# Tuning a minibinder against phosphoribosylglycinamide formyltransferase 2

The target is bacterial phosphoribosylglycinamide formyltransferase 2.

Target sequence: MKIGTPLSPNATRVMLLGSGELGKEVIIALQRLGVEVIAVDRYANAPGHQVAHRSHVIDMTNSDTLLNLVKLEKPHYIVPEIEAINTDVLAQIEKSGDAIVIPTVKAVQLTMTEKVFAI

Starting binder sequence: GEARARRIARRFLRRYPDSAREDTDADGNTVYVFEINGREATITVEYDDEEGRWLLRFRAADPENEEDEDAIAIAIADLFAHVVLDRIENQ

Computed backbone of the complex, before any changes:
């Protein structure tokens, strides 16, 4: 029992990088487990922004911007859902131990009917 | 590893209890076969030799309408969420 309660000191915080229609459903599923979710995308009013505990609009390829957001929100886990993300910053964060990056997206998203997940 | 991939797939498939079954493909991979809106879908447990890690491959039949498209998108997101949840729960 490691999850805690959203919006409390013992919460487990997940930052989802990419908050489109797929991200929205992922956020809903995570909230069913009791996870506090921070939704991030590059445009306002993304589908996932509508269902997260907190939302942000940033350019995730900009290193300073992404790093500053991670410092602000202090997620325990970062989940990259899209590819347009500064991977050097994610590597830096993981190396420092500030958050765990969960690499769940692979480029074999060939059609709307096929997706591969690295385990 | 393989056990983790199977655990994730089986947990996800609890949402499809009437149609889900386990099979094996031509390459010897475990394949979970189920239905989305009465149309076939699969989750294959594969080993990626190049990256040295296990994969879950979701495939669904081509949708016939927008309702099928939505159901497929939701299933993919649910599987994705179970991958994330398993990592969180098994730290």
């Amino acid at each position: 029992m490691k999850i805690g309660t959203p919006l409390s000191p013992n919460a487990t915080r997940v930052m989802l990088l990419g908050s489109g229609e797929l991200g929205k459903e992922v956020i809903i599923a995570l909230q069913r487990l009791g996870v506090e979710v921070i939704a991030v995308d590059r445009y306002a009013n993304a589908p996932g922004h509508q269902v997260a505990h907190r939302s942000h609009v940033i350019d995730m390829t900009n290193s300073d911007t992404l790093l500053n957001l991670v410092k602000l929100e202090k997620p325990h886990y970062i989940v990259p859902e899209i590819e347009a993300i500064n991977t050097d910053v994610l590597a830096q964060i993981e190396k420092s131990g500030d958050a765990i990056v969960i690499p769940t997206v692979k480029a074999v998203q060939l059609t709307m009917t096929e997706k591969v997940f690295a385990i | 590893g393989e056990a983790r991939a199977r655990r994730i797939a089986r947990r996800f498939l609890r949402r499809y209890p009437d149609s889900a079954r386990e099979d094996t493909d031509a390459d010897g991979n475990t394949v979970y076969v189920f239905e989305i809106n009465g149309r076939e879908a699969t989750i294959t447990v594969e080993y990626d030799d190049e990256e040295g890690r296990w994969l879950l491959r979701f495939r669904a039949a081509d949708p016939e309408n927008e309702e099928d498209e939505d159901a497929i998108a939701i299933a993919i997101a649910d599987l994705f969420a179970h991958v994330v949840l398993d990592r969180i729960e098994n730290q």

Every structure here is a computed model, and every binding outcome is a prediction rather than a measurement.

## 1. p.Ile88Leu

What does p.Ile88Leu do to the predicted strength of the complex? It weakens it. Ile88, on the binder's second helix, rests against target Tyr77. Leucine keeps that contact and also reaches target Thr12, so the contacts alone don't explain the decline. The starting design remains the baseline.

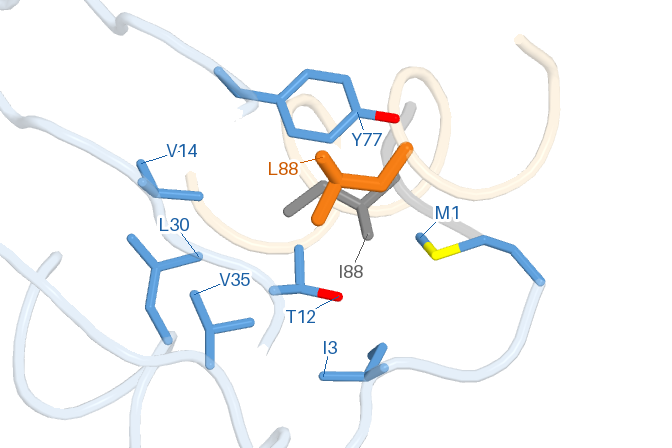
The p.Ile88Leu site near target Thr12 and Tyr77, with the old side chain in gray, the new one in orange and target residues in blue. Dashes in these pictures mark polar contacts in a single prediction; the text follows the consensus of the predictions, so the two can differ.

## 2. p.Phe80Glu

Would the p.Phe80Glu mutant bind more weakly than the baseline, or more strongly? More strongly, the models predict. Phe80, on the second helix, lies against target Val26, Val79, Thr104 and Phe117. Glutamate still touches Val26 and Phe117 and adds a salt bridge to target Lys115, though it sits near the like charge of target Glu81. This partly greasy site seems to reward a charged tip. The mutation joins the baseline.

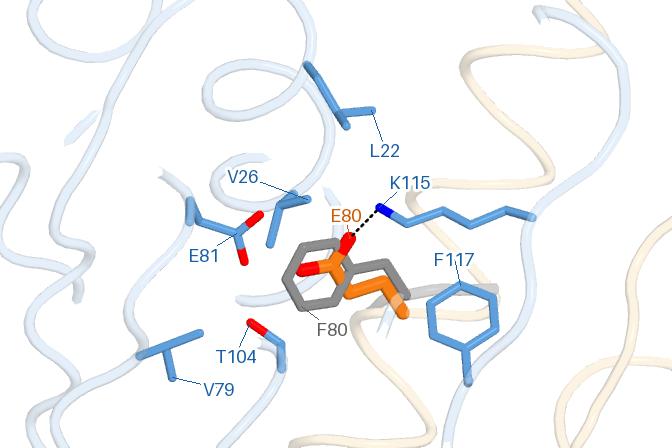
The p.Phe80Glu site among target Val26, Glu81, Lys115 and Phe117.

## 3. p.Gln91Trp

Does p.Gln91Trp improve binding? No, predicted binding becomes far worse. Gln91, the binder's last residue, touches target Tyr77 and hydrogen-bonds to it. Bulky tryptophan may be a poor substitute for that amide, but the mutant cannot be placed reliably on the target, so the cause is uncertain. Gln91 stays.

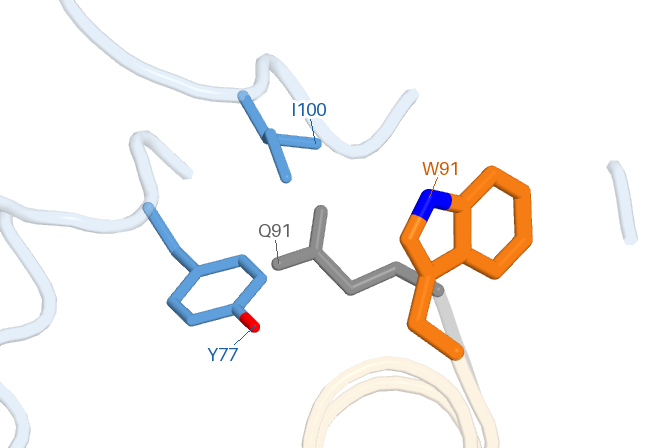
The p.Gln91Trp site with target Tyr77 and Ile100.

## 4. p.Ala81Thr

If the p.Ala81Thr mutant were made, would it lose grip on the target? Yes, its grip is expected to loosen. Binder Ala81 nestles against target Ala29 and Leu30, whereas threonine only grazes target Val26 and Ala29. Along the same helix, binder Leu85 gains contacts, but Ala77 loses target Glu25 and Val26. The branched side chain probably shifts how the helices meet, and alanine is retained.

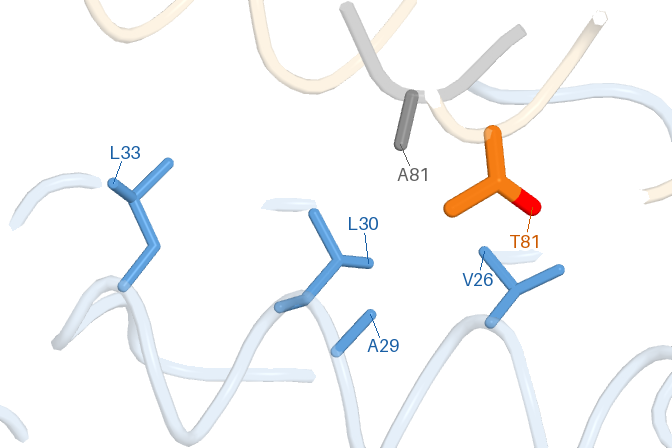
The p.Ala81Thr site facing target Val26, Ala29 and Leu30.

## 5. p.Trp54Tyr

Should p.Trp54Tyr be considered a downgrade from the baseline? No, it is predicted to be a lateral move. With either ring, this position on the binder's fourth strand hydrogen-bonds to target Ile119, backbone to backbone. That bond needs no particular side chain, which may explain the tolerance. The baseline keeps Trp54.

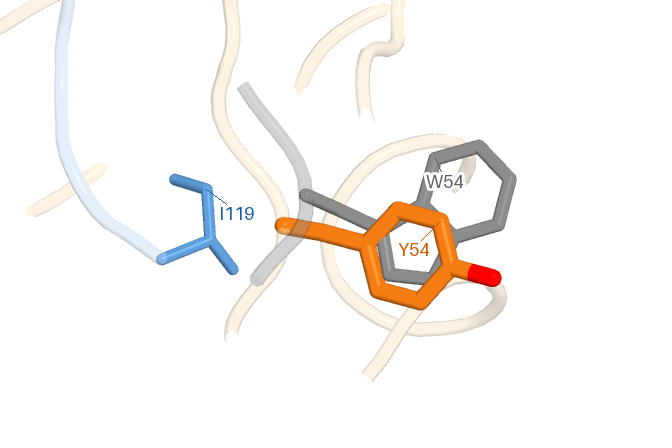
The p.Trp54Tyr site beside target Ile119.

## 6. p.Ala73Leu

With p.Ala73Leu, does the binder become less sticky toward the target? No, it is predicted to become stickier. Ala73, on the second helix, scarcely reaches target Leu22. Leucine spreads across target Glu21, Leu22 and Glu25, while binder Ile74 picks up Glu25 and binder Ile76 picks up Leu22. The longer hydrophobic side chain apparently fills spare room, and it is carried forward.

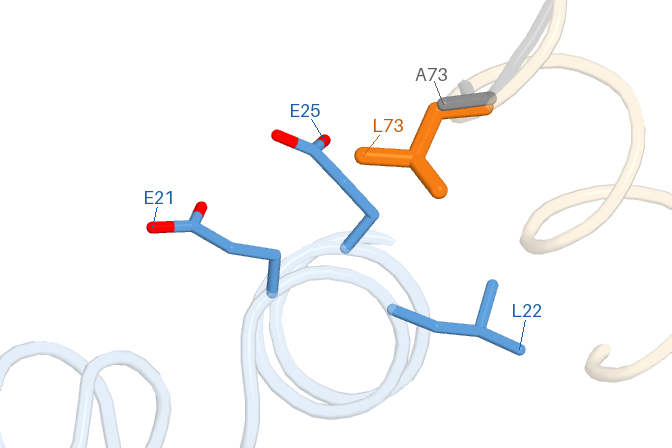
The p.Ala73Leu site with target Glu21, Leu22 and Glu25.

## 7. p.Arg53Val

What does p.Arg53Val do to the strength of the complex? Nothing notable, by prediction. Arg53, on the fourth strand, leans on target Ala118, which the shorter valine only brushes. Binder Ile76 also loses touch with target Leu22. Neither contact appears decisive, and Arg53 stays.

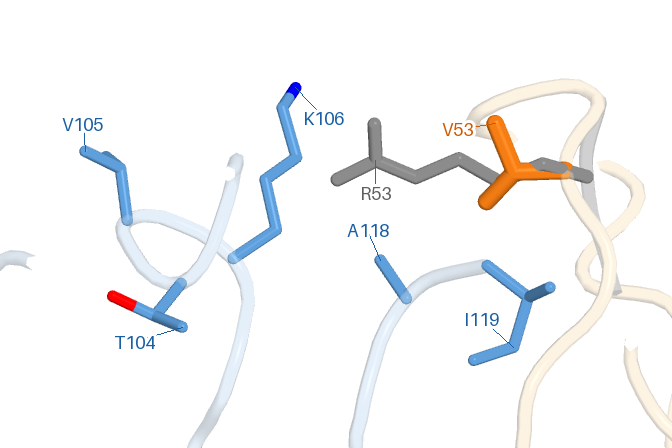
The p.Arg53Val site near target Lys106, Ala118 and Ile119.

## 8. p.Val84Leu

Would the p.Val84Leu mutant bind more weakly or more strongly? More weakly, according to the models. Both side chains reach from the second helix to target Leu30, Val79 and Ile102. Binder Ile76 loses target Leu22, but that also happens without penalty in the previous mutant. The contacts give no clear explanation, though leucine may fit this hydrophobic patch less well. Valine is kept.

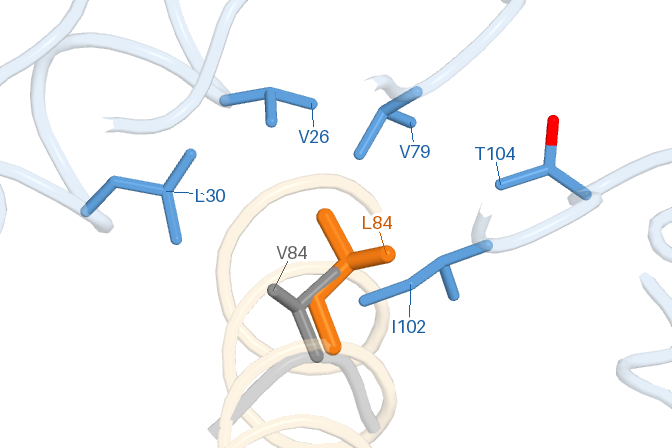
The p.Val84Leu site among target Leu30, Val79 and Ile102.

## 9. p.Phe58Asn

Does p.Phe58Asn improve binding? No, it makes modelled binding far worse. Phe58, on the fourth strand, presses against target Thr113 and forms a backbone hydrogen bond with target Lys115. Asparagine holds no lasting contact. Binder Arg59 also loses its salt bridge to target Glu114, and binder Ile72 parts from Thr113. The aromatic ring probably keeps this stretch positioned for pairing, and it stays.

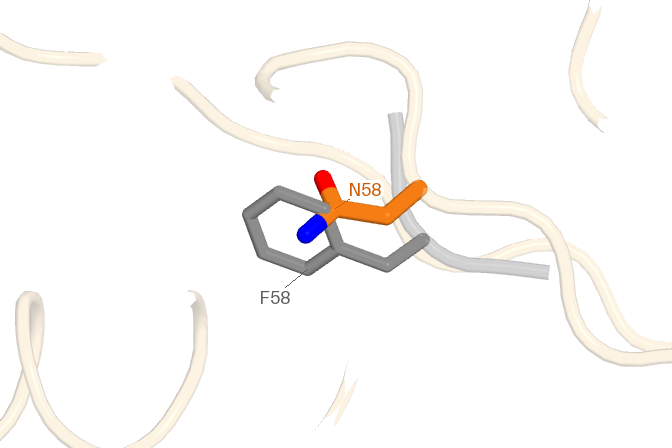
The p.Phe58Asn site, with the old binder laid onto the new pose and no target residue close enough to draw.

## 10. p.Leu56Tyr

Would the p.Leu56Tyr mutant lose grip on the target? Yes, a looser grip is predicted. Leu56, also on the fourth strand, pairs with the backbone of target Phe117 and touches target Ile119. Tyrosine preserves both and adds packing against Phe117. Despite other gains nearby, binder Ala5 and Ile8 lose Ile119, and binder Phe58 loses target Thr113. The larger ring may push its neighbors aside, and the baseline keeps leucine.

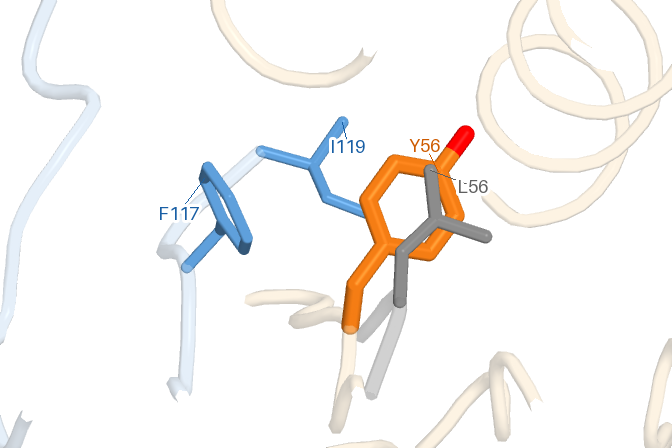
The p.Leu56Tyr site with target Phe117 and Ile119.

## 11. p.Asp78Pro

Is p.Asp78Pro a downgrade from the baseline? Yes, the predicted drop is large. Binder Asp78 only skims target Ala29 and Arg32, and proline skims Ala29. Contacts shift farther away, with binder Glu69 losing target Met112 and binder Arg59 gaining it. Proline lacks the backbone hydrogen that a helix relies on, so it likely distorts the second helix. Asp78 remains.

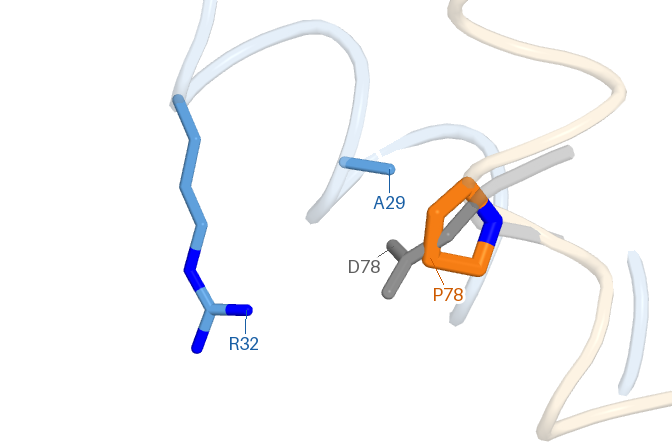
The p.Asp78Pro site near target Ala29 and Arg32.

## 12. p.Ala77His

With p.Ala77His, does the binder become less sticky? Yes, far less in the models. Binder Ala77 fits against target Glu25 and Val26. Histidine meets target Leu22 and Glu25 instead, and binder Leu73, one helical turn away, loses its hold on target Glu21, Leu22 and Glu25. The ring seems too big for this gap, and alanine stays.

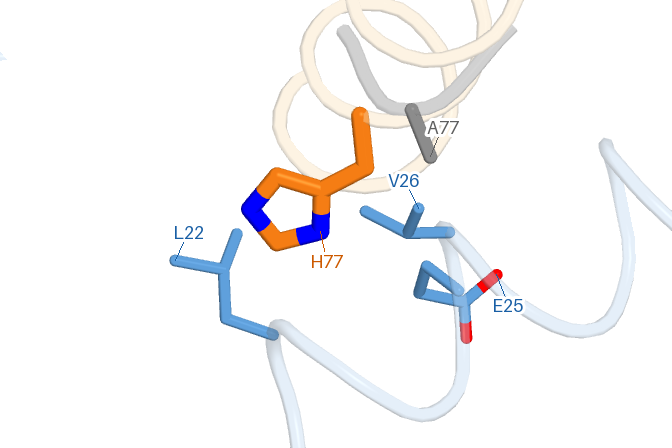
The p.Ala77His site facing target Leu22, Glu25 and Val26.

## 13. p.Glu80Gln

What does p.Glu80Gln do to the computed strength of the complex? It weakens it. Glutamine keeps binder Glu80's packing against target Val26 and Phe117. It hydrogen-bonds to target Glu81 and Lys115, but gives up the salt bridge to the latter. Because the side chains are so alike in shape, the negative charge appears to be worth having, even beside another acid. Glu80 is retained.

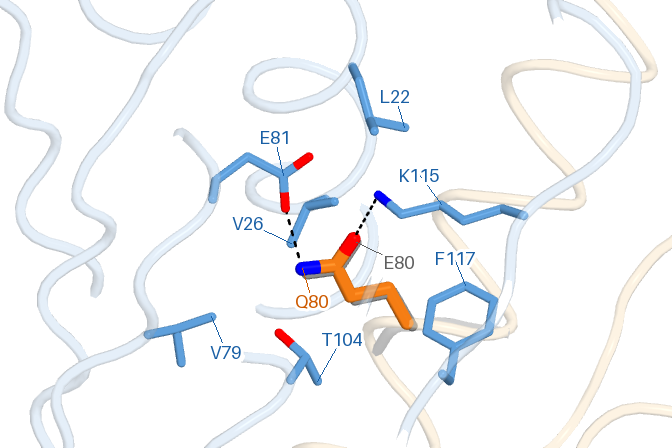
The p.Glu80Gln site among target Val26, Glu81, Lys115 and Phe117.

## 14. p.Glu51Asp

Would the p.Glu51Asp mutant bind more weakly or more strongly? More strongly, by prediction. Glu51, in a binder loop, has no stable partner on the target. Aspartate forms a salt bridge with target Lys106, and so does binder Asp48. Binder Glu80 also gains packing and a hydrogen bond with target Thr104. The shorter side chain may hold the same charge in a more useful place. This mutant becomes the baseline.

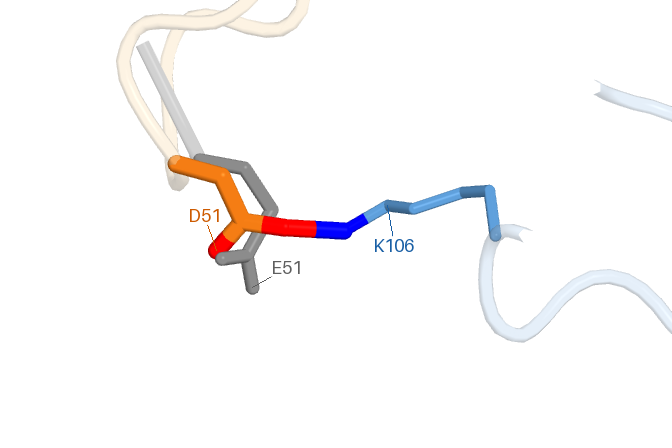
The p.Glu51Asp site beside target Lys106.

## 15. p.Glu80His

Does p.Glu80His improve binding? No, predicted binding is far worse. In this baseline, binder Glu80 hydrogen-bonds to target Thr104 and no longer shows the bridge to target Lys115. Histidine keeps target Val26 and Phe117 but loses Thr104, while binder Val84 gains target Ile102. A mostly neutral ring seems unable to stand in for the carboxylate, and the mutation is dropped.

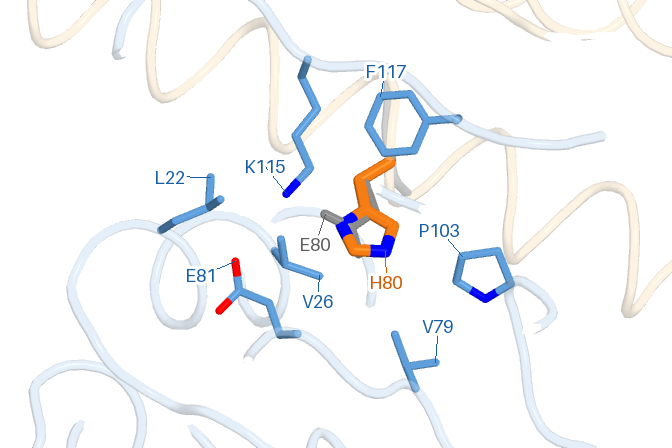
The p.Glu80His site among target Val26, Glu81, Lys115 and Phe117.

## 16. p.Asp78Asn

Would the p.Asp78Asn mutant lose grip? No, its predicted grip stays about the same. Either residue makes only glancing contact with target Ala29, and binder Pro63 parts from target Met112 at no evident cost. The charge here looks dispensable, which supports a backbone explanation for the proline result. The baseline is unchanged.

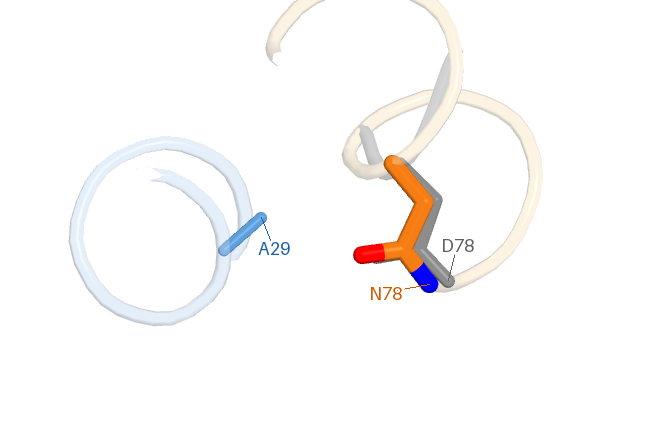
The p.Asp78Asn site near target Ala29.

## 17. p.Glu80Ala

Should p.Glu80Ala count as a downgrade? Yes, the models make it one. Alanine still touches target Phe117 but loses target Val26 and Thr104, including the hydrogen bond, although binder Val84 gains target Ile102. Removing the like charge near target Glu81 apparently does not repay the loss of glutamate's reach and polar contacts. Glu80 stays.

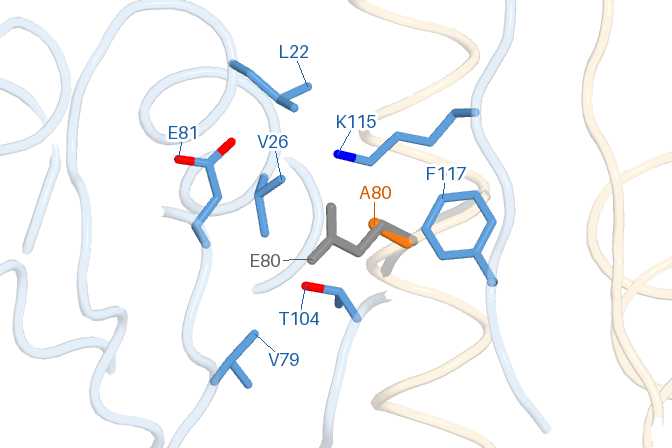
The p.Glu80Ala site among target Val26, Thr104 and Phe117.

## What this target wants

The best design combines p.Glu51Asp + p.Ala73Leu + p.Phe80Glu and is predicted to bind far better than the starting one.

Final binder sequence: GEARARRIARRFLRRYPDSAREDTDADGNTVYVFEINGREATITVEYDDEDGRWLLRFRAADPENEEDEDAILIAIADLEAHVVLDRIENQ

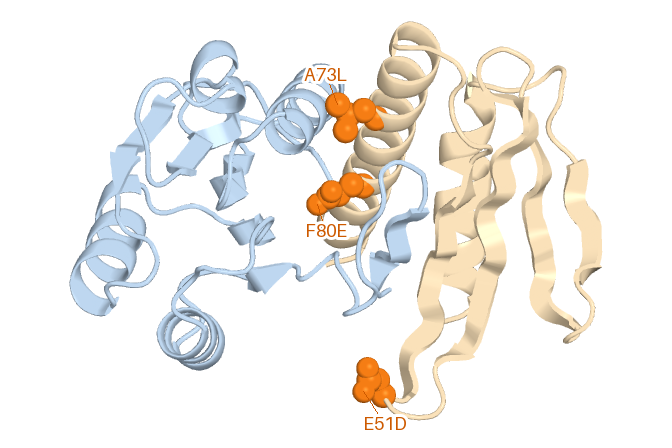
The whole final complex, with the target in pale blue, the binder in pale orange and the side chains that differ from the start as orange spheres.

The predictions favor a binder that pairs its fourth strand with the target's Thr113 to Ile119 stretch and lays its second helix across the neighboring surface. On that binder strand, they prefer phenylalanine to asparagine at 58 and leucine to tyrosine at 56. On the helix, they favor leucine at 73, small alanines at 77 and 81, and branched hydrophobics as in Val84 and Ile88.

Well-placed negative charge is favored too. At binder position 80, near target Thr104 and Lys115, glutamate outperforms phenylalanine, glutamine, histidine and alanine. At 51, aspartate joins binder Asp48 in engaging target Lys106.

Binder positions 53, 54 and 78 tolerate valine, tyrosine and asparagine, respectively. The models argue against proline within the second helix, extra bulk at 56, 77, 81 or 84, and tryptophan in place of the terminal Gln91.